Student: Which surface of the target, bacterial holo-[acyl-carrier-protein] synthase, does this 90-residue minibinder cover?

The target sequence is MRVKCGVDIIEISRVQKSIDNLGVSFLNKIFTEKEIEYCEKKGKSRYEHYAARFAVKEAVFKAISKTLEDKYSISWKNIETTNDEQGRPRVEITNINNNIIEDIDISISHCKEYAIANAVVVLNN

The starting binder is MSKEEVLRKLYNKVSKDIDPGSALVDASLGAAMIVSQIKENPNLSKEEKKEIVDKVFDKILENYKGVDEDAAEYRAEFMKEFVIEEYINQ

Structure prediction before any mutation:
């Protein structure tokens, strides 16, 4: 059993500056419609949720990028965060050879200034 | 401003305001800085704007030498293509 991990920590204010300056076309390049819909429902708190999803995309990419034959074949939208019925974050990865990955899980935390995400990936032998 | 004056300003901003951190967020903030300068300097040609994008992202990538370079390169290429398509090739 081989395990890979990735972690990312993000300053929420930097995510806000990027979104405010680059606009909706930037959001549409990074986030899926489901992710945008979820974050926008948070109103004033939306930027921490965007930051958390940024952090998930980064953490997952760090965990799997060396395993991919072509790291450029996966887009940020292919790493999608959703929430289950209990509000727990889940991640789905598309547009890769799924025979490489047996399982993946994530965890998210944030405070006033930062969001952090961790990804743990179990590789098939 | 000329291409060279814009580059100097952007290099100073990147060095001052982009600490090593999340590579995607840093690339996104760098893109935002570039877009702001492109909008303020409509005299720049498309070729000059593209050169500015390339050189500024080269500067940002210096922060990631020896640290997750694959991830940093991916983010830089993604953000370069975004800026070129949305703000230069218009």
């Amino acid at each position: 059993m081989r395990v890979k991990c990735g972690v990312d920590i993000i300053e929420i204010s930097r995510v806000q500056k990027s979104i405010d300056n680059l606009g909706v076309s930037f959001l549409n390049k990074i986030f899926t419609e489901k992710e945008i819909e979820y974050c926008e429902k948070k109103g004033k708190s939306r930027y921490e949720h965007y930051a958390a999803r940024f952090a998930v995309k980064e953490a997952v990419f760090k965990a799997i990028s060396k395993t991919l034959e072509d790291k450029y074949s996966i887009s940020w939208k292919n790493i999608e965060t959703t929430n289950d019925e209990q509000g727990r974050p889940r991640v789905e990865i598309t547009n890769i050879n799924n025979n490489i990955i047996e399982d993946i899980d994530i965890s998210i935390s944030h405070c006033k200034e930062y969001a952090i995400a961790n990804a743990v990936v179990v590789l098939n032998n | 401003m000329s291409k060279e004056e814009v580059l100097r300003k952007l290099y100073n901003k990147v060095s001052k305001d982009i600490d090593p951190g999340s590579a995607l967020v840093d690339a996104s903030l760098g893109a935002a800085m570039i877009v702001s300068q492109i909008k303020e300097n409509p005299n720049l040609s498309k070729e000059e704007k593209k050169e500015i994008v390339d050189k500024v992202f080269d500067k940002i990538l210096e922060n990631y030498k020896g640290v997750d370079e694959d991830a940093a390169e991916y983010r830089a290429e993604f953000m370069k293509e975004f800026v070129i398509e949305e703000y230069i090739n218009q």

Tutor: It covers a mostly helical surface and part of a neighboring strand, where aromatic and aliphatic side chains lie among charged ones. The binder approaches mainly with its second and fourth helices. All the structures and binding outcomes here are computational estimates, and none has been measured.

Student: What does R75->Q do in the binder's helix 4?

Tutor: It is predicted to be beneficial. Arginine forms a salt bridge with target E58 and rests against target W76. Glutamine stays against W76 and hydrogen bonds to both, so a shorter, uncharged side chain may fit better despite losing the charge pair. This variant becomes the parent sequence, on which further substitutions are made and judged.

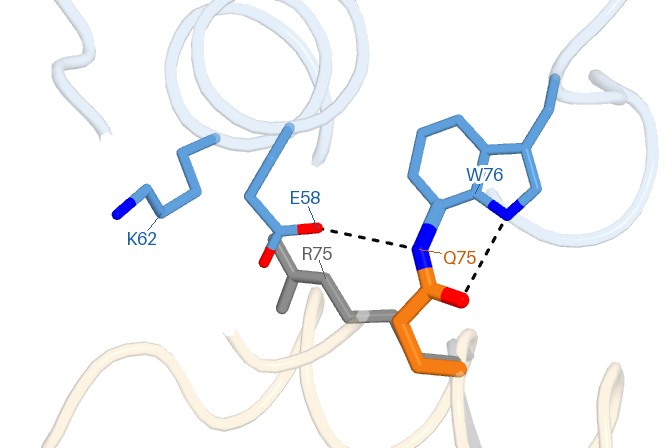
Binder R75->Q is shown with the old side chain in gray, the new one in orange, and target E58, K62 and W76 in blue. These views use one predicted model apiece and draw its polar contacts as dashes; the text counts only contacts that most of the models share.

Student: What about S22->Y/M33->K/Y74->R?

Tutor: That variant is predicted to bind more weakly. In a binder loop, S22->Y gives up a hydrogen bond to target D8 and packing against I10. In helix 4, R74 still reaches target F61, Y72 and the I74 backbone, but loses the tyrosine's packing against K71, I74 and W76. Binder position 33 makes no lasting contact. Either set of losses could be responsible.

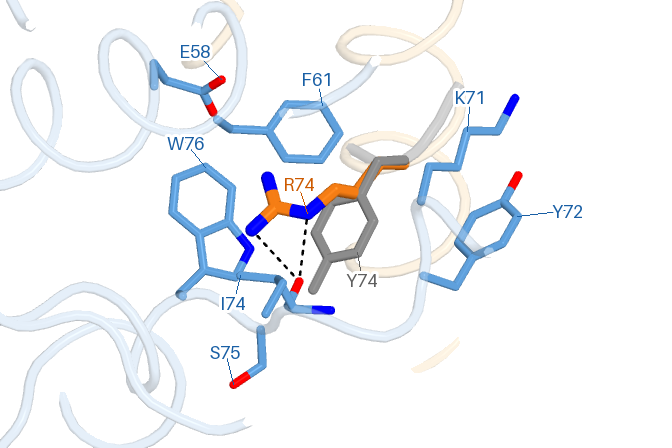
Binder Y74->R is shown among target F61, K71, Y72, I74 and W76.

Student: And A32->D/Y74->R/M79->H?

Tutor: The combination is predicted to be deleterious. In helix 2, D32 gains a hydrogen bond to target N21 but loses alanine's contact with target L22. Binder R74 again covers less of the target than tyrosine, while H79 in helix 4 stays against target F26. Putting polar groups on nonpolar surfaces may be costly, though no single substitution can be blamed.

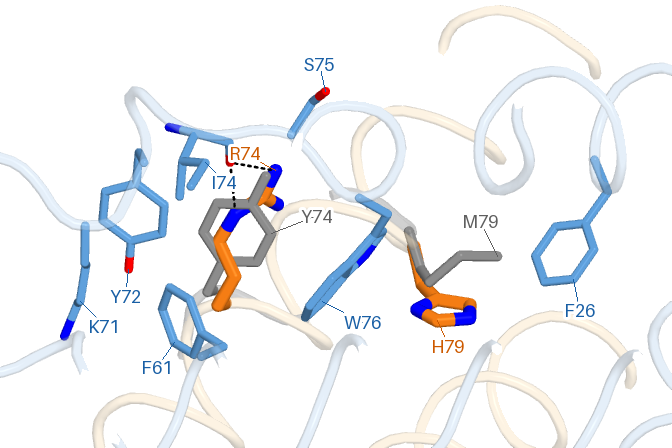
Binder Y74->R and M79->H appear with target F26, F61, Y72 and W76.

Student: How does A31->E in helix 2 fare?

Tutor: Weaker binding is predicted. Alanine only grazes target L22, whereas glutamate lies against it, and binder F82 and Y87 lose their contacts with that leucine. A larger, charged side chain probably crowds a spot that other binder residues already cover.

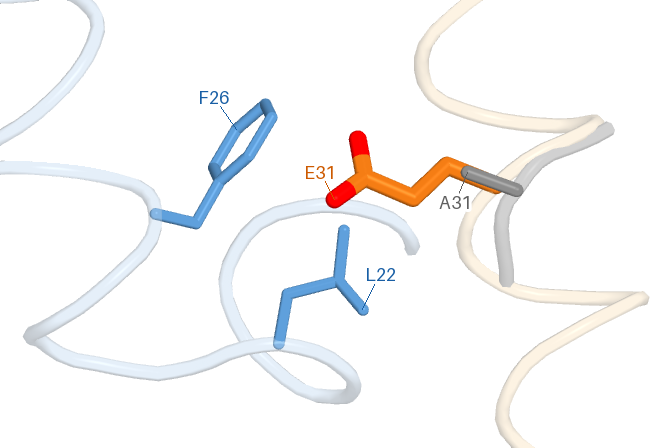
Binder A31->E is drawn beside target L22 and F26.

Student: What happens with L24->K, in the same helix?

Tutor: It is predicted to be deleterious. Leucine nestles against target F54 and W76. Lysine keeps both and reaches target E58, but binder Q75 loses its hydrogen bond to W76. These aromatic neighbors seem to suit a nonpolar side chain better than a long, charged one.

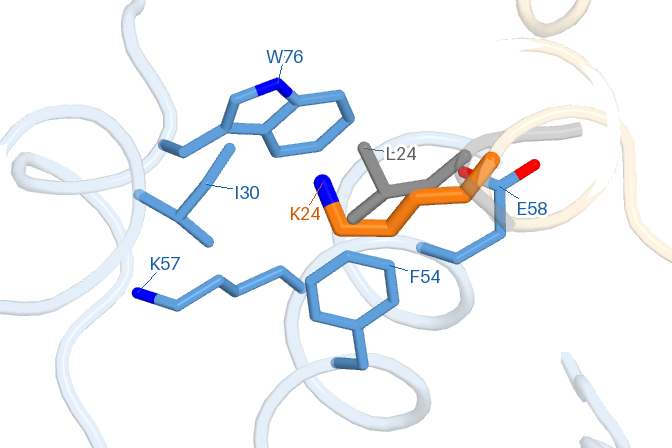
Binder L24->K is shown with target F54, E58 and W76.

Student: What comes of K13->E/A27->M/Q75->L?

Tutor: Together they are predicted to be neutral, so the parent sequence stays. Binder positions 13 and 27, in helices 1 and 2, make no stable target contact. L75 still leans on target W76 but cannot make glutamine's hydrogen bonds. New ones may compensate, from binder S22 and the L24 backbone to target E58, and from binder S28 to target S18.

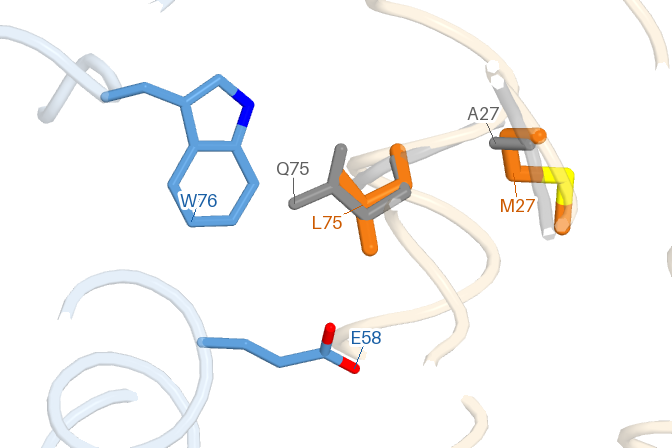
Binder Q75->L and A27->M are shown with target E58 and W76.

Student: And L24->R/E73->S/E86->D?

Tutor: This variant is predicted to bind more weakly. Binder R24 gains a salt bridge to target E58, and D86 in helix 4 hydrogen bonds to target S25. However, S73 in that helix loses the salt bridge to target K71. The new bonds apparently cannot offset that loss, the charge placed beside target F54 and W76, or both.

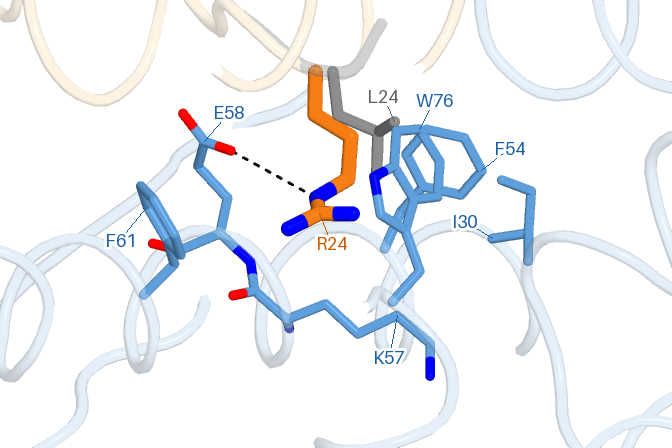
Binder L24->R appears among target F54, K57, E58 and W76.

Student: How about D70->E/Y74->R/Q75->V, all in helix 4?

Tutor: The set is predicted to be deleterious. Binder D70 has salt bridges to target K66 and K71 and a hydrogen bond to S65, while E70 merely rests against K71. Binder R74 trades some packing for a hydrogen bond to the K71 backbone, and V75 loses the hydrogen bonds to target E58 and W76. The cost may be shared.

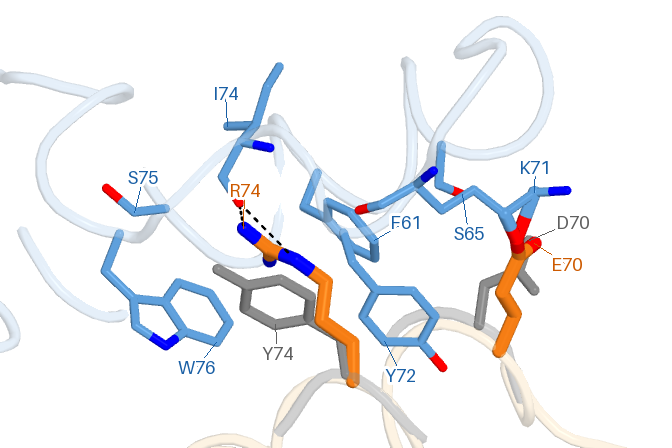
Binder Y74->R and D70->E are drawn with target F61, S65, K71, Y72 and W76.

Student: What does D70->E do alone?

Tutor: It is predicted to be neutral and is not kept. The salt bridges disappear, but glutamate still lies against target S65 and K71, with hydrogen bonds to both. This suggests that the previous variant's decline involves binder position 74 or 75.

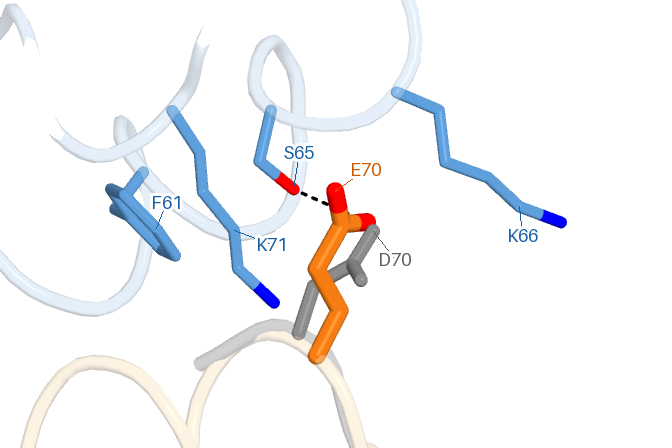
Binder D70->E is shown near target S65, K66 and K71.

Student: What about Q75->N?

Tutor: Tighter binding is predicted, and N75 enters the parent sequence. Like glutamine, asparagine hydrogen bonds to target E58 and W76 and sits against the tryptophan, so the contacts do not explain the gain. Being one methylene shorter, it may give up less flexibility to make the same bonds.

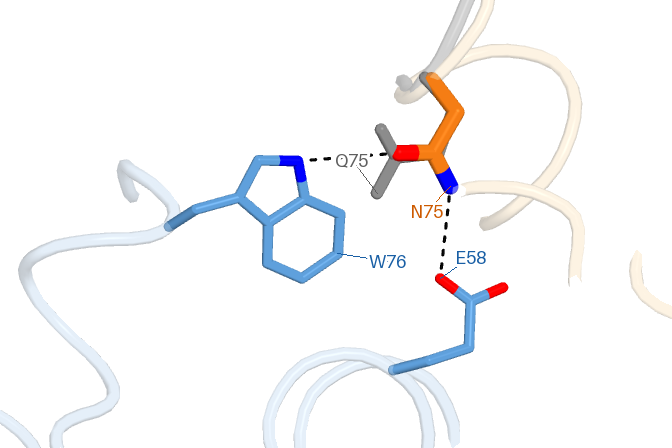
Binder Q75->N appears beside target E58 and W76.

Student: And F57->L in helix 3?

Tutor: The prediction is neutral, and binder F57 stays. Neither side chain engages the target consistently, and the fold seems to tolerate this hydrophobic swap.

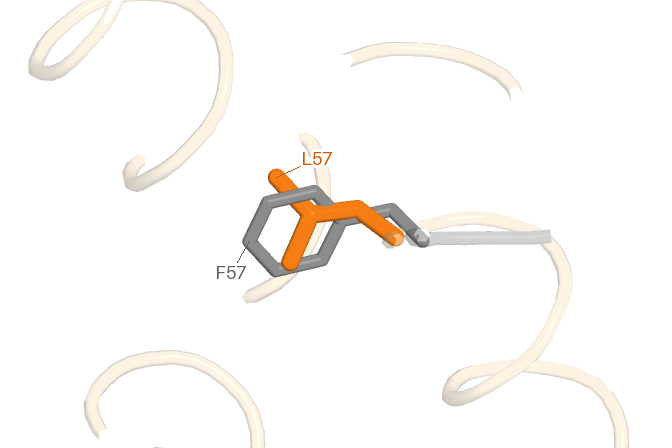
Binder F57->L is shown with no target residue close enough to draw.

Student: What does F78->A do in helix 4?

Tutor: Predicted binding is about the same, leaving the parent sequence unchanged. Phenylalanine lies against target K29, I30 and W76, while alanine keeps only W76. Binder M79 now reaches that tryptophan too, perhaps making up for the missing ring.

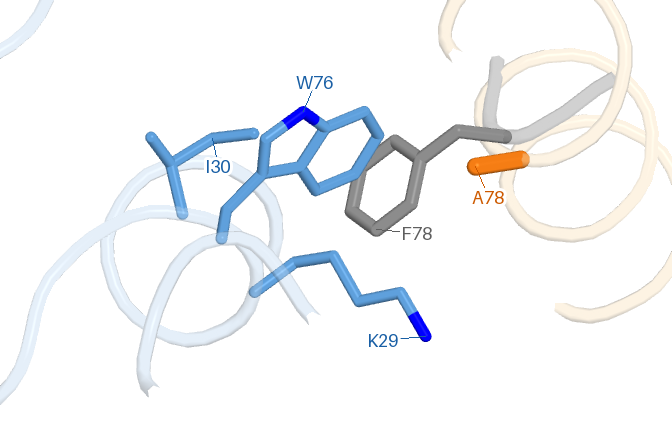
Binder F78->A is drawn with target K29, I30 and W76.

Student: How does A32->D/Y74->R/E86->Y fare?

Tutor: It is predicted to be strongly deleterious. No reliable arrangement of the complex emerges, so there are no new contacts to interpret. Binder A32 normally meets target N21 and L22, Y74 sits among target aromatics, and E86 just brushes target S25. Every variant carrying Y74->R fares poorly, but none isolates it.

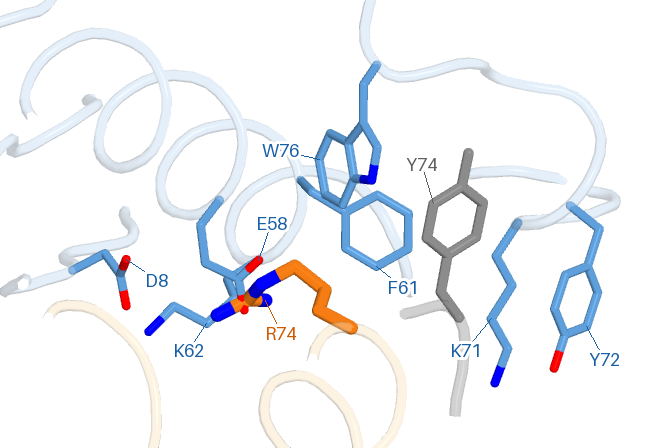
Binder Y74->R, laid onto the parent sequence's pose, is shown with target F61, K71, Y72 and W76.

Student: What about E77->R in helix 4?

Tutor: This charge reversal is predicted to be neutral and is not carried forward. Both side chains rest on target Y72, so that contact probably depends little on charge.

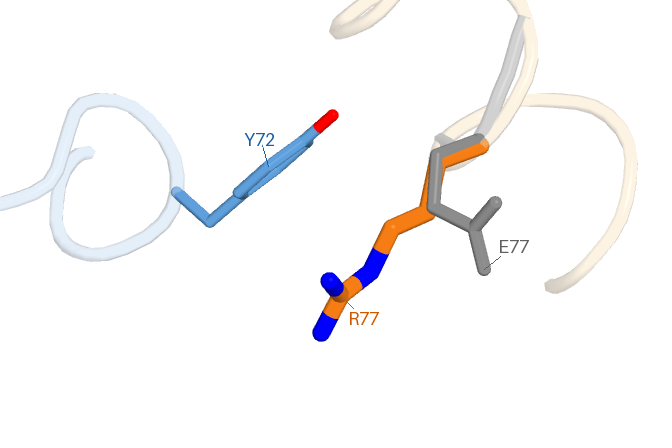
Binder E77->R appears next to target Y72.

Student: And E73->I?

Tutor: The variant is predicted to bind more weakly. Isoleucine only skims target Y72 and cannot replace the salt bridge to target K71. Binder D70 also loses its salt bridge to that lysine, and Y74 its packing against it. Binder E73 may therefore hold K71 in place for its neighbors.

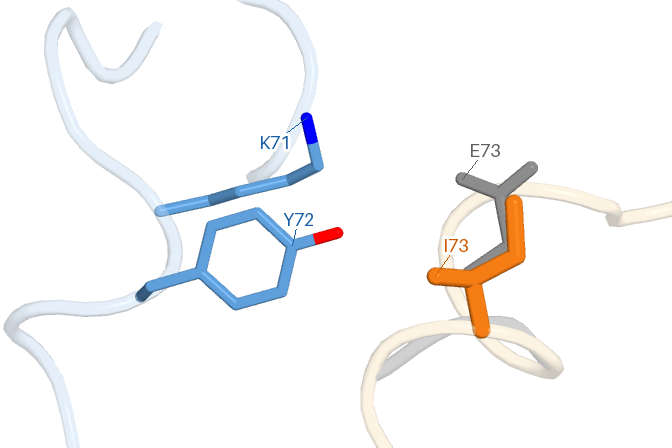
Binder E73->I is shown with target K71 and Y72.

Student: What happens with I18->Q/S28->M/F78->Y?

Tutor: They are predicted to be deleterious together. Binder loop position 18 hardly reaches target R14 either way. M28 in helix 2 adds contacts with target S18 and F54, and binder Y78 adds hydrogen bonds to target S75 and the K29 backbone. Meanwhile, binder V25 loses target F54, and binder A71 loses target K62. Methionine may displace existing packing, but the cause is unresolved.

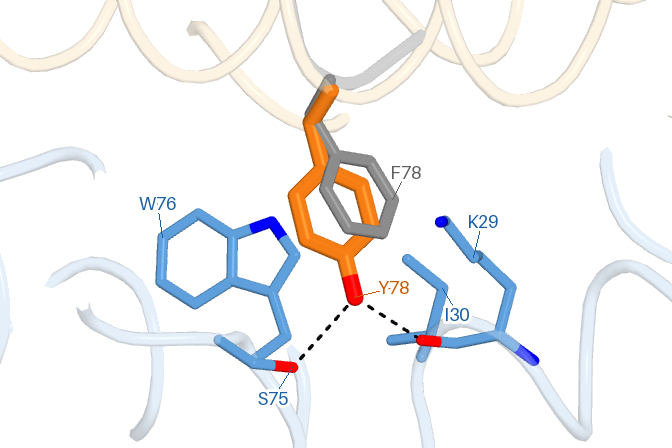
Binder F78->Y is drawn among target K29, I30, S75 and W76.

Student: What comes of K13->E/L61->K/F78->R?

Tutor: This variant is predicted to bind more tightly and becomes the parent sequence. Binder R78 leaves target K29 and I30, stays against W76, and hydrogen bonds to the target I74 backbone. Arginine can suit such a site by lying along an aromatic ring while donating to a carbonyl. Binder E13 and K61, the latter in helix 3, have no persistent target contact, yet they could act through the fold or overall charge, so the credit belongs to the set.

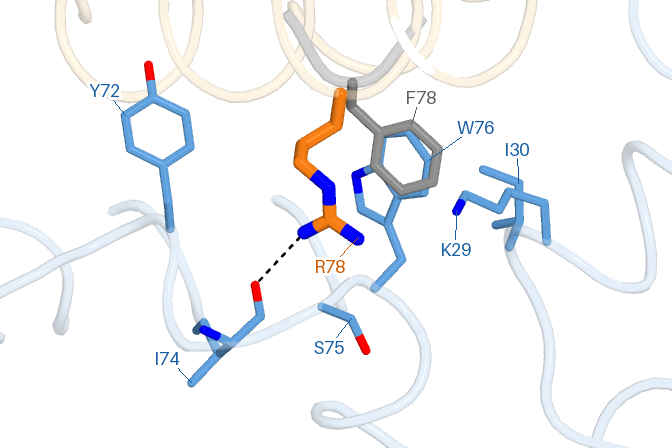
Binder F78->R appears with target K29, I30, I74 and W76.

Student: Which design is best overall?

Tutor: That one, which carries K13->E/L61->K/R75->N/F78->R relative to the start. It is predicted to bind far more tightly than the starting binder, with a confidently modelled interface.

Its sequence is MSKEEVLRKLYNEVSKDIDPGSALVDASLGAAMIVSQIKENPNLSKEEKKEIVDKVFDKIKENYKGVDEDAAEYNAERMKEFVIEEYINQ

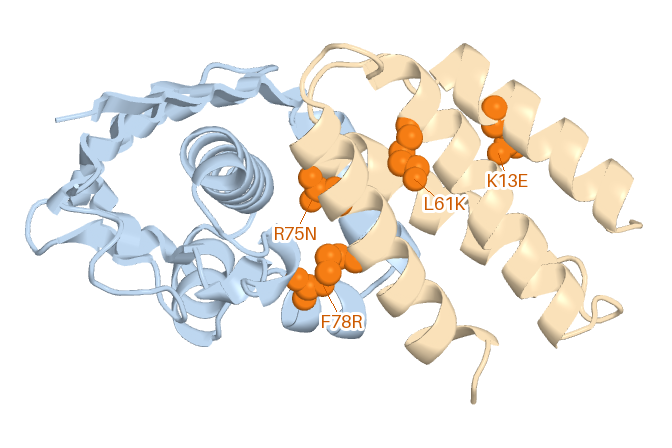
The whole final complex shows the target in pale blue and the binder in pale orange, with side chains that differ from the start as orange spheres.

Student: So what does this target want from a binder?

Tutor: The predictions favor surrounding target W76 and the nearby aromatics. On helix 4, that means a short amide at position 75 to hydrogen bond with target E58 and W76, and probably tyrosine at 74. Position 78 need not be aromatic, and arginine is favored there alongside E13 and K61. Glutamate at 73 pairs with target K71, while 70 accepts either acidic residue and 77 either charge.

On helix 2, they favor leucine at 24 against target F54 and W76, and a small residue at 31. Binder S22, S28, A32 and M79 look worth keeping, though their replacements appear only in combinations. The predictions argue against putting lysine or arginine at 24, crowding target L22 with acidic side chains, removing the acid at 73, or adding contacts at the expense of existing packing.